# Variants of a minibinder against a response regulatory domain-containing protein

The target was a response regulatory domain-containing protein.

Target sequence: MTSDTEKMLRGDETVGPQCIFIVEDEFLVAFEMADLLEDLGFNVVGPSVHLADAMEKARTAKIDAAFLDVNLGEDKTSKPVADILRERKIPFVFVTAYDRNEISFLMSDDQVLKKPITSERLLSTLRKAFPDLEKK

Starting binder sequence: QYIPTKKEYQQELVNLLRKTRKALNPKNRLIFKAEFRKRVAEVAARIKDPREIAAEVLRGLKELEEEALARNAADQ

All structures and binding effects described here were predicted rather than measured, and experiments might show otherwise.

## Round 1: p.Arg18Glu/p.Arg21Asp/p.Lys33Arg

The changes p.Arg18Glu/p.Arg21Asp/p.Lys33Arg yielded a binder predicted to grip the target far less firmly than its parent, the starting design, which was retained. In the parent, Arg18 and Arg21 on helix 1 formed salt bridges with target Glu38, and Lys33 on helix 2 paired with target Asp35. The variant could not be placed reliably, possibly because this acidic surface repelled the new carboxylates.

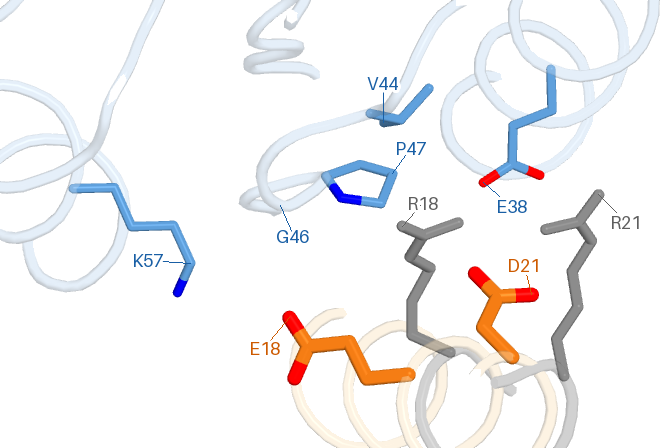
Changes p.Arg18Glu/p.Arg21Asp laid onto the parent's pose near target Glu38, Val44 and Pro47, with old side chains gray, new ones orange and target residues blue. Each close-up shows one of several predicted models, with close polar atoms joined by dashes; the text follows the consensus of the predictions, so the two can differ.

## Round 2: p.Arg18Met

Predicted affinity following p.Arg18Met increased greatly over the parent. Arginine had paired with target Glu38 and hydrogen-bonded to the backbone of Val44 and Gly46; methionine instead lay against target Phe31, Ala34, Glu38 and Pro47. A flexible, nonpolar side chain apparently suited this largely hydrophobic patch well enough to outweigh the lost polar bonds. This variant became the parent.

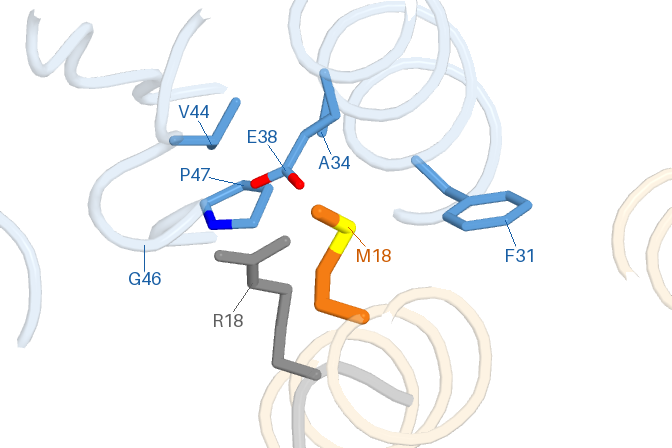
Change p.Arg18Met among target Phe31, Ala34, Glu38, Val44, Gly46 and Pro47.

## Round 3: p.Asn15Phe/p.Met18Tyr/p.Arg21Ile

The modelled interface after p.Asn15Phe/p.Met18Tyr/p.Arg21Ile was plausibly less stable, and the parent was kept. On the binder, Phe15 found no steady partner, while Tyr18 preserved most of methionine's packing. Ile21 only grazed target Phe31 and gave up arginine's salt bridges to target Asp35, Glu38 and Asp39. Binder Gln11 also lost its hydrogen bonds to the target backbone, so several losses may have contributed.

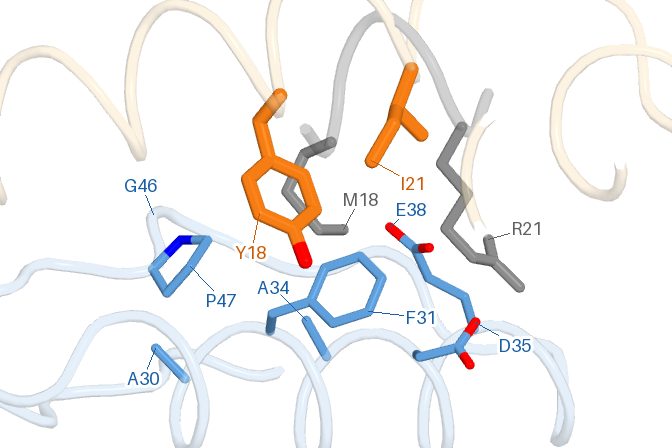
Changes p.Met18Tyr/p.Arg21Ile beside target Phe31, Ala34, Asp35, Glu38 and Pro47.

## Round 4: p.Gln11Glu/p.Arg21Met/p.Lys33Met

The combination p.Gln11Glu/p.Arg21Met/p.Lys33Met was expected to weaken the complex severely and was dropped. No dependable pose emerged. The parent's Gln11 had hydrogen-bonded to the backbone of target Pro47 and Val49, close to Asp53; glutamate lacks the amide donor and adds negative charge. The methionines, meanwhile, removed positive charges that had paired with target Asp35 and its acidic neighbours.

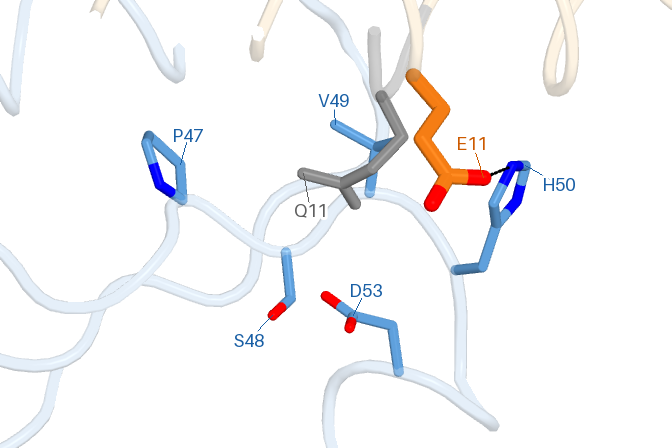
Change p.Gln11Glu with target Pro47, Ser48, Val49, His50 and Asp53.

## Round 5: p.Val14Ile/p.Leu17Tyr/p.Arg21Glu

Should p.Val14Ile/p.Leu17Tyr/p.Arg21Glu be made, the prediction was that recognition would deteriorate sharply, so the parent stayed. Binder Ile14 extended valine's packing to target Phe31 and Val49, and binder Tyr17 still met Phe31. However, binder Glu21 put a negative charge near target Asp35 and Glu38, and binder Met18 lost contact with Phe31 and Glu38. Repulsion probably contributed, although it was not tested separately.

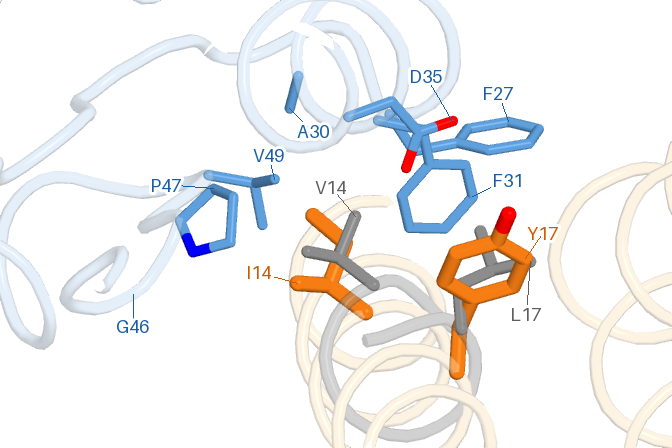
Changes p.Val14Ile/p.Leu17Tyr near target Phe27, Phe31, Asp35, Pro47 and Val49.

## Round 6: p.Leu17Gln

For p.Leu17Gln, the model expected binding to fall steeply, and leucine was retained. Both side chains at this helix 1 position rested on target Phe31, so the contacts alone did not explain the drop. One interpretation was that burying a polar amide against an aromatic ring cost hydration without supplying a hydrogen bond in return.

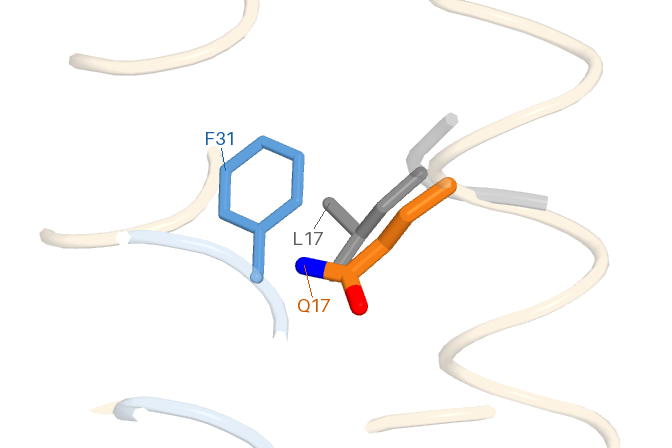
Change p.Leu17Gln next to target Phe31.

## Round 7: p.Gln10Trp/p.Arg29His/p.Arg37Lys

Introducing p.Gln10Trp/p.Arg29His/p.Arg37Lys yielded a binder predicted to grip less firmly than the parent, which was kept. Binder Trp10 and Lys37 preserved the contacts with target Phe27 and Glu32, respectively, and binder His29 gained packing on target Phe31 and a hydrogen bond to Asp35. Losses elsewhere may have outweighed this: binder Arg21 no longer formed a salt bridge with target Glu38, and binder Val40 left target Leu28.

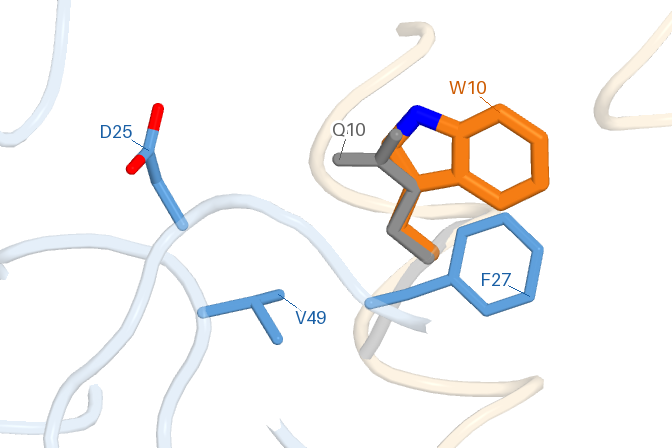
Change p.Gln10Trp with target Asp25, Phe27 and Val49.

## Round 8: p.Leu17Trp

Computed affinity following p.Leu17Trp decreased greatly relative to the parent, and the change was discarded. Tryptophan still touched target Phe31, but binder Met18 came away from target Phe31 and Glu38, and binder Arg21 lost its hydrogen bond to the target Asp35 backbone. The bulky indole seemed to disturb its neighbours, suggesting that size mattered here as well as hydrophobicity.

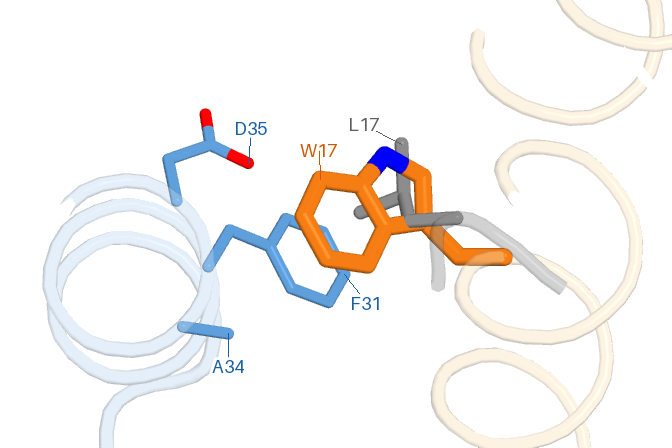
Change p.Leu17Trp beside target Phe31, Ala34 and Asp35.

## Round 9: p.Leu13Asp

The predicted interface after p.Leu13Asp was plausibly far less stable, leaving the parent in place. Binder Leu13 had lain against target Phe27, whereas aspartate made no lasting contact. The pose shifted, with binder Tyr9 and Leu17 moving onto that ring as Gln10 left it. A short side chain with its charge near the backbone may have been poorly suited to this aromatic surface.

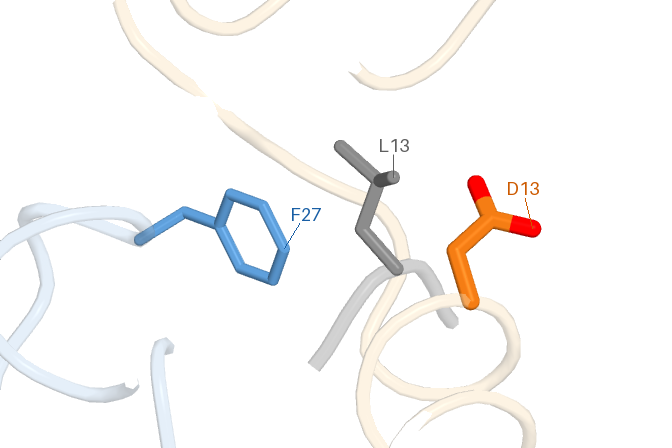
Change p.Leu13Asp with target Phe27.

## Round 10: p.Leu17Tyr/p.Arg21Asn/p.Phe36Tyr

Together, p.Leu17Tyr/p.Arg21Asn/p.Phe36Tyr were expected to weaken the complex greatly and were not carried forward. Binder Tyr17 gained a hydrogen bond to target Asp35, but Asn21, short and neutral, kept none of arginine's contacts. Binder Tyr36 met target Phe31 instead of Phe27 and Leu28. As in the earlier variants with an aromatic residue at 17, binder Met18 lost target Phe31 and Glu38, consistent with crowding.

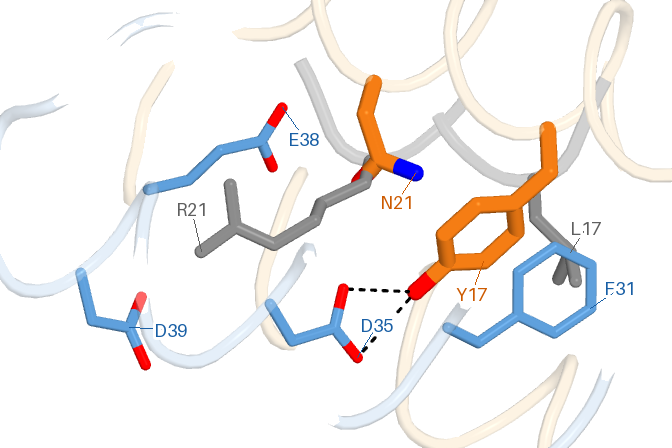
Changes p.Leu17Tyr/p.Arg21Asn near target Phe31, Asp35, Glu38 and Asp39.

## Round 11: p.Gln10Asp/p.Glu12Ile/p.Asn72Gln

With p.Gln10Asp/p.Glu12Ile/p.Asn72Gln, recognition of the target was predicted to continue essentially unaltered, and the parent was retained. Binder Asp10 leaned on target Phe27 as glutamine had. Binder positions 12, on helix 1, and 72, on helix 3, had no persistent target contact before or after, which probably explained their tolerance.

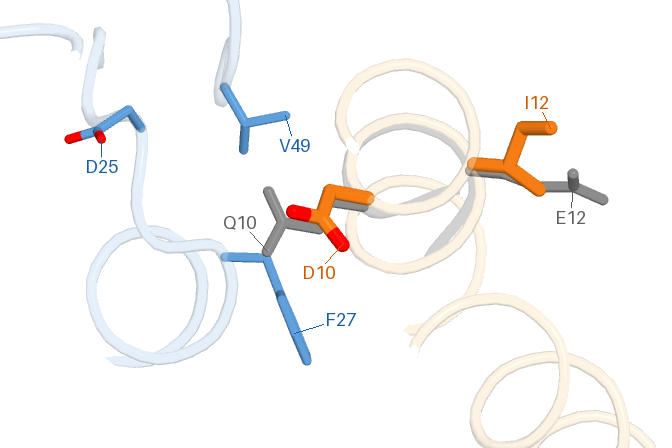
Changes p.Gln10Asp/p.Glu12Ile with target Asp25, Phe27 and Val49.

## Round 12: p.Val14Trp/p.Lys33Tyr/p.Arg37His

For p.Val14Trp/p.Lys33Tyr/p.Arg37His, the model expected binding to fall sharply, and the set was rejected. Without a trustworthy pose, only the parent offered clues. Its Val14 fitted against target Phe27 and Pro47, where tryptophan may have lacked room. The helix 2 changes also removed the side chains that had formed salt bridges with target Asp35 and Glu32.

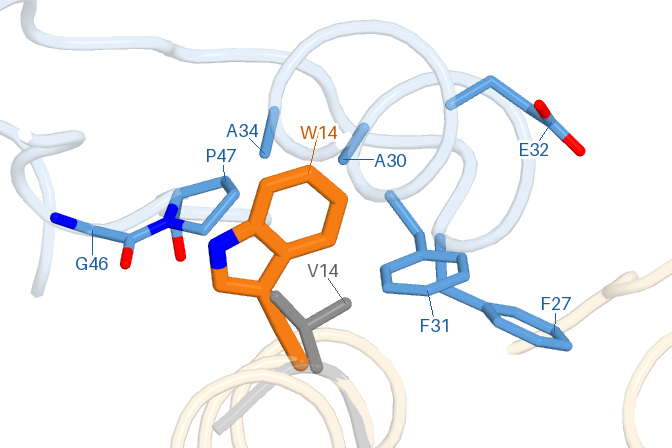
Change p.Val14Trp laid onto the parent's pose among target Phe27, Ala30, Phe31 and Pro47.

## Round 13: p.Arg29Asp

The change p.Arg29Asp yielded a binder modelled to grip far less firmly, so arginine stayed. This helix 2 residue had only brushed target Asp39, and aspartate made no steady contact, so its direct contacts hardly explained the effect. Binder Lys33 did lose its packing on target Phe31 and Asp35, although new salt bridges formed. Longer-range repulsion from the acidic target helix was a possible cause.

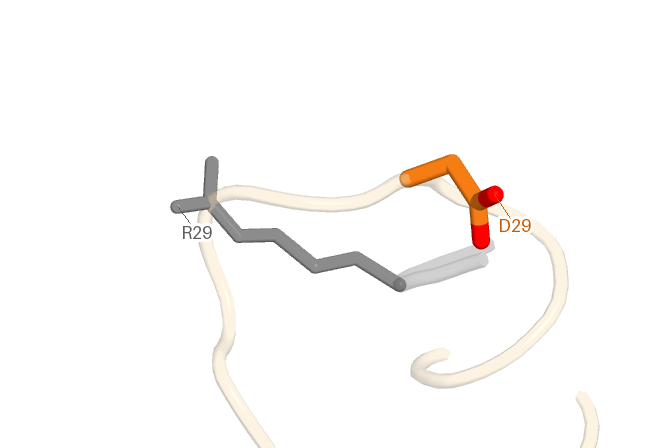
Change p.Arg29Asp, with the parent laid onto the new pose and no target residue near enough to draw.

## Round 14: p.Lys22Arg/p.Arg37Phe

Predicted affinity following p.Lys22Arg/p.Arg37Phe increased, and this variant became the parent. Binder Arg22 kept lysine's salt bridge to target Glu38, packed against that residue and added a hydrogen bond to the target Val44 backbone. Binder Phe37 traded a salt bridge with target Glu32 for packing across Leu28, Phe31 and Glu32. Both the guanidinium's extra donors and the added hydrophobic cover could have helped; their effects were not separated.

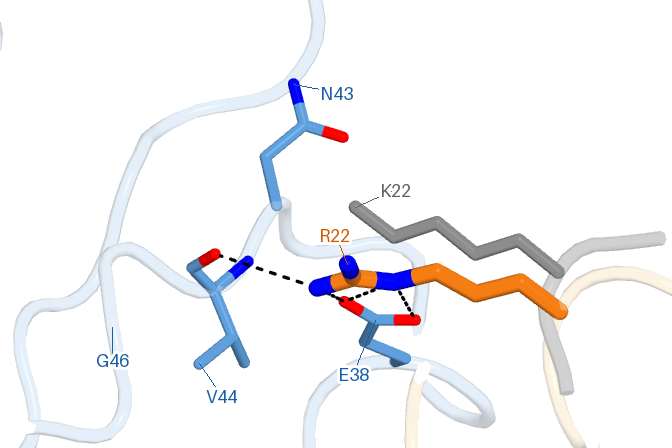
Change p.Lys22Arg beside target Glu38, Asn43, Val44 and Gly46.

## Round 15: p.Gln10Tyr

The modelled interface after p.Gln10Tyr was plausibly about as stable as before, and glutamine was kept. Tyrosine remained against target Phe27 and reached Val49, but gave up a hydrogen bond to the Phe27 backbone. Binder Arg21 and Lys33 also lost some packing. Gains and losses appeared to balance.

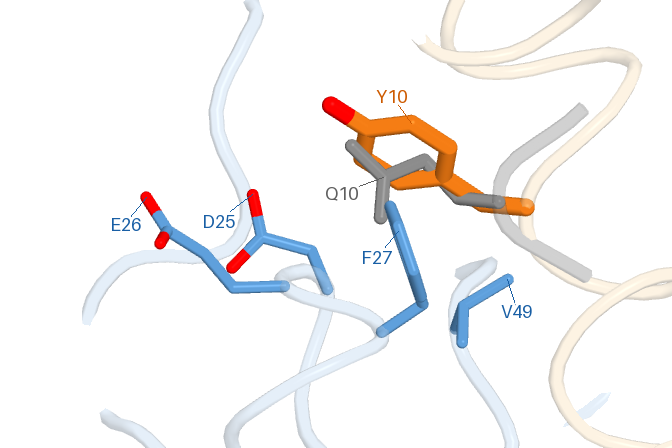
Change p.Gln10Tyr near target Asp25, Glu26, Phe27 and Val49.

## Round 16: p.Gln11Ile/p.Leu17Met/p.Phe37Arg

The set p.Gln11Ile/p.Leu17Met/p.Phe37Arg was expected to weaken the complex greatly and was not adopted. Binder Ile11 still touched target Val49 and His50, but its nonpolar side chain could not reproduce glutamine's hydrogen bonds. Binder Met17 kept target Phe31 while losing Phe27, and binder Arg37 exchanged the aromatic packing for its earlier salt bridge to target Glu32. Any of these could have contributed.

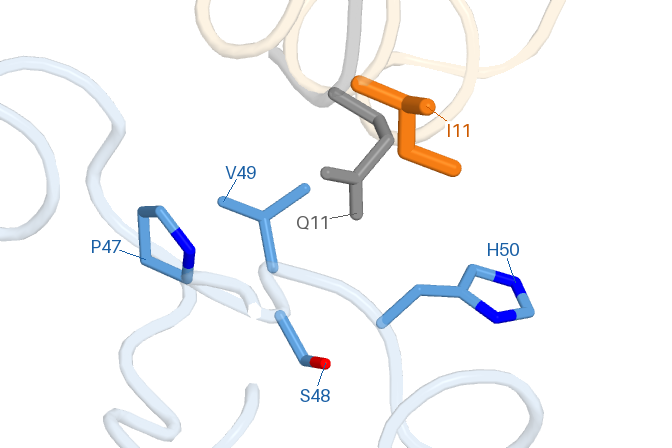
Change p.Gln11Ile with target Pro47, Ser48, Val49 and His50.

## Round 17: p.Leu13Glu/p.Leu17Ala/p.Glu65His

Should p.Leu13Glu/p.Leu17Ala/p.Glu65His be made, the model indicated, recognition would improve, and the variant became the parent. Binder Glu13 only skimmed target Phe27, binder Ala17 kept target Phe31 but lost Phe27, and position 65 on binder helix 3 remained out of contact. These reduced contacts did not explain the gain.

Elsewhere, binder Gln11 gained packing on target Ser48 and Asp53, and binder Lys7 moved its hydrogen bond from the backbone of target Leu72 to that of Asp25. Small, helix-favoring alanine may have let helix 1 settle better. Glutamate, longer and better suited to helices than aspartate, may simply have been tolerated at 13.

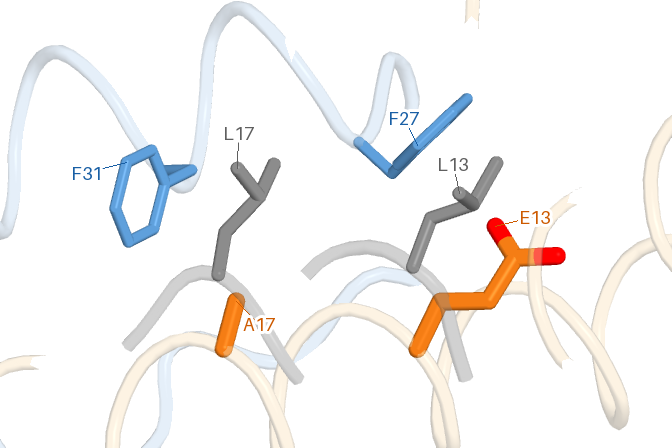
Changes p.Leu13Glu/p.Leu17Ala beside target Phe27 and Phe31.

## Round 18: p.Arg21Tyr/p.Arg29His

For p.Arg21Tyr/p.Arg29His, the model expected binding to fall steeply, and the parent stood. Its Arg21 had formed salt bridges with target Asp35, Glu38 and Asp39, and its Arg29 with Asp39. The variant had no reliable bound arrangement, perhaps because tyrosine and a mostly neutral histidine could not complement this acidic cluster.

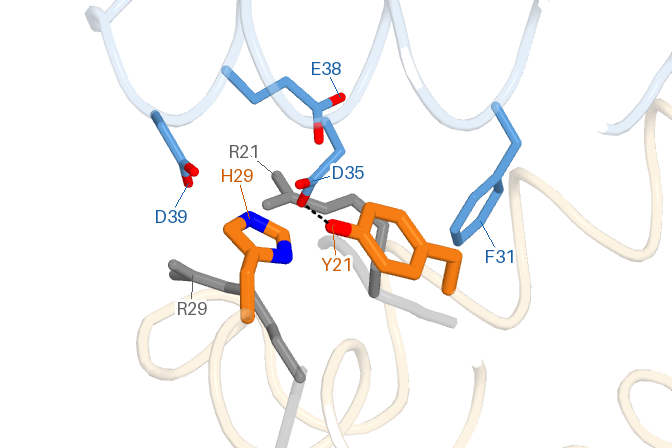
Changes p.Arg21Tyr/p.Arg29His with target Phe31, Asp35, Glu38 and Asp39.

## Final design and target preferences

The best design came from round 17. It carried p.Leu13Glu/p.Leu17Ala/p.Arg18Met/p.Lys22Arg/p.Arg37Phe/p.Glu65His and was predicted to bind far better than the start, with a confidently modelled interface.

Final binder sequence: QYIPTKKEYQQEEVNLAMKTRRALNPKNRLIFKAEFFKRVAEVAARIKDPREIAAEVLRGLKELHEEALARNAADQ

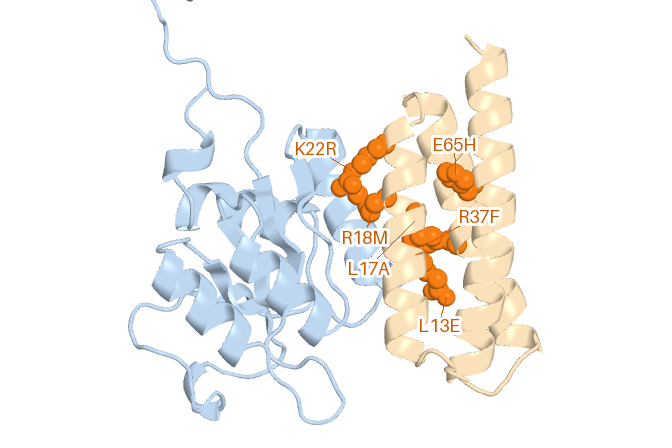
The final complex, with the target pale blue, the binder pale orange and side chains differing from the start as orange spheres.

The predictions favored nonpolar cover for target Phe27, Leu28, Phe31, Ala34 and Pro47, supplied by binder Val14, Ala17, Met18, Phe36, Phe37 and Val40. Of the retained changes, only methionine at 18 had its benefit isolated. Position 17 appeared to need a modest aliphatic side chain, while position 10 accepted several chemistries without gain.

Around this core, they favored positive charge at binder positions 21, 22, 29 and 33, facing target Asp35, Glu38 and Asp39. Every variant lacking Arg21 fared worse, though each also carried other changes. Towards the start of helix 1, binder Lys7 paired with target Asp25, and the amide of binder Gln11 hydrogen-bonded to the target loop at Pro47 and Val49.

In the binder, the predictions argued against glutamine or a large aromatic residue at 17 and aspartate at 13 or 29. On the weaker evidence of combined changes, they also disfavored acidic residues at 18 or 21, added bulk at 14 and replacement of Gln11.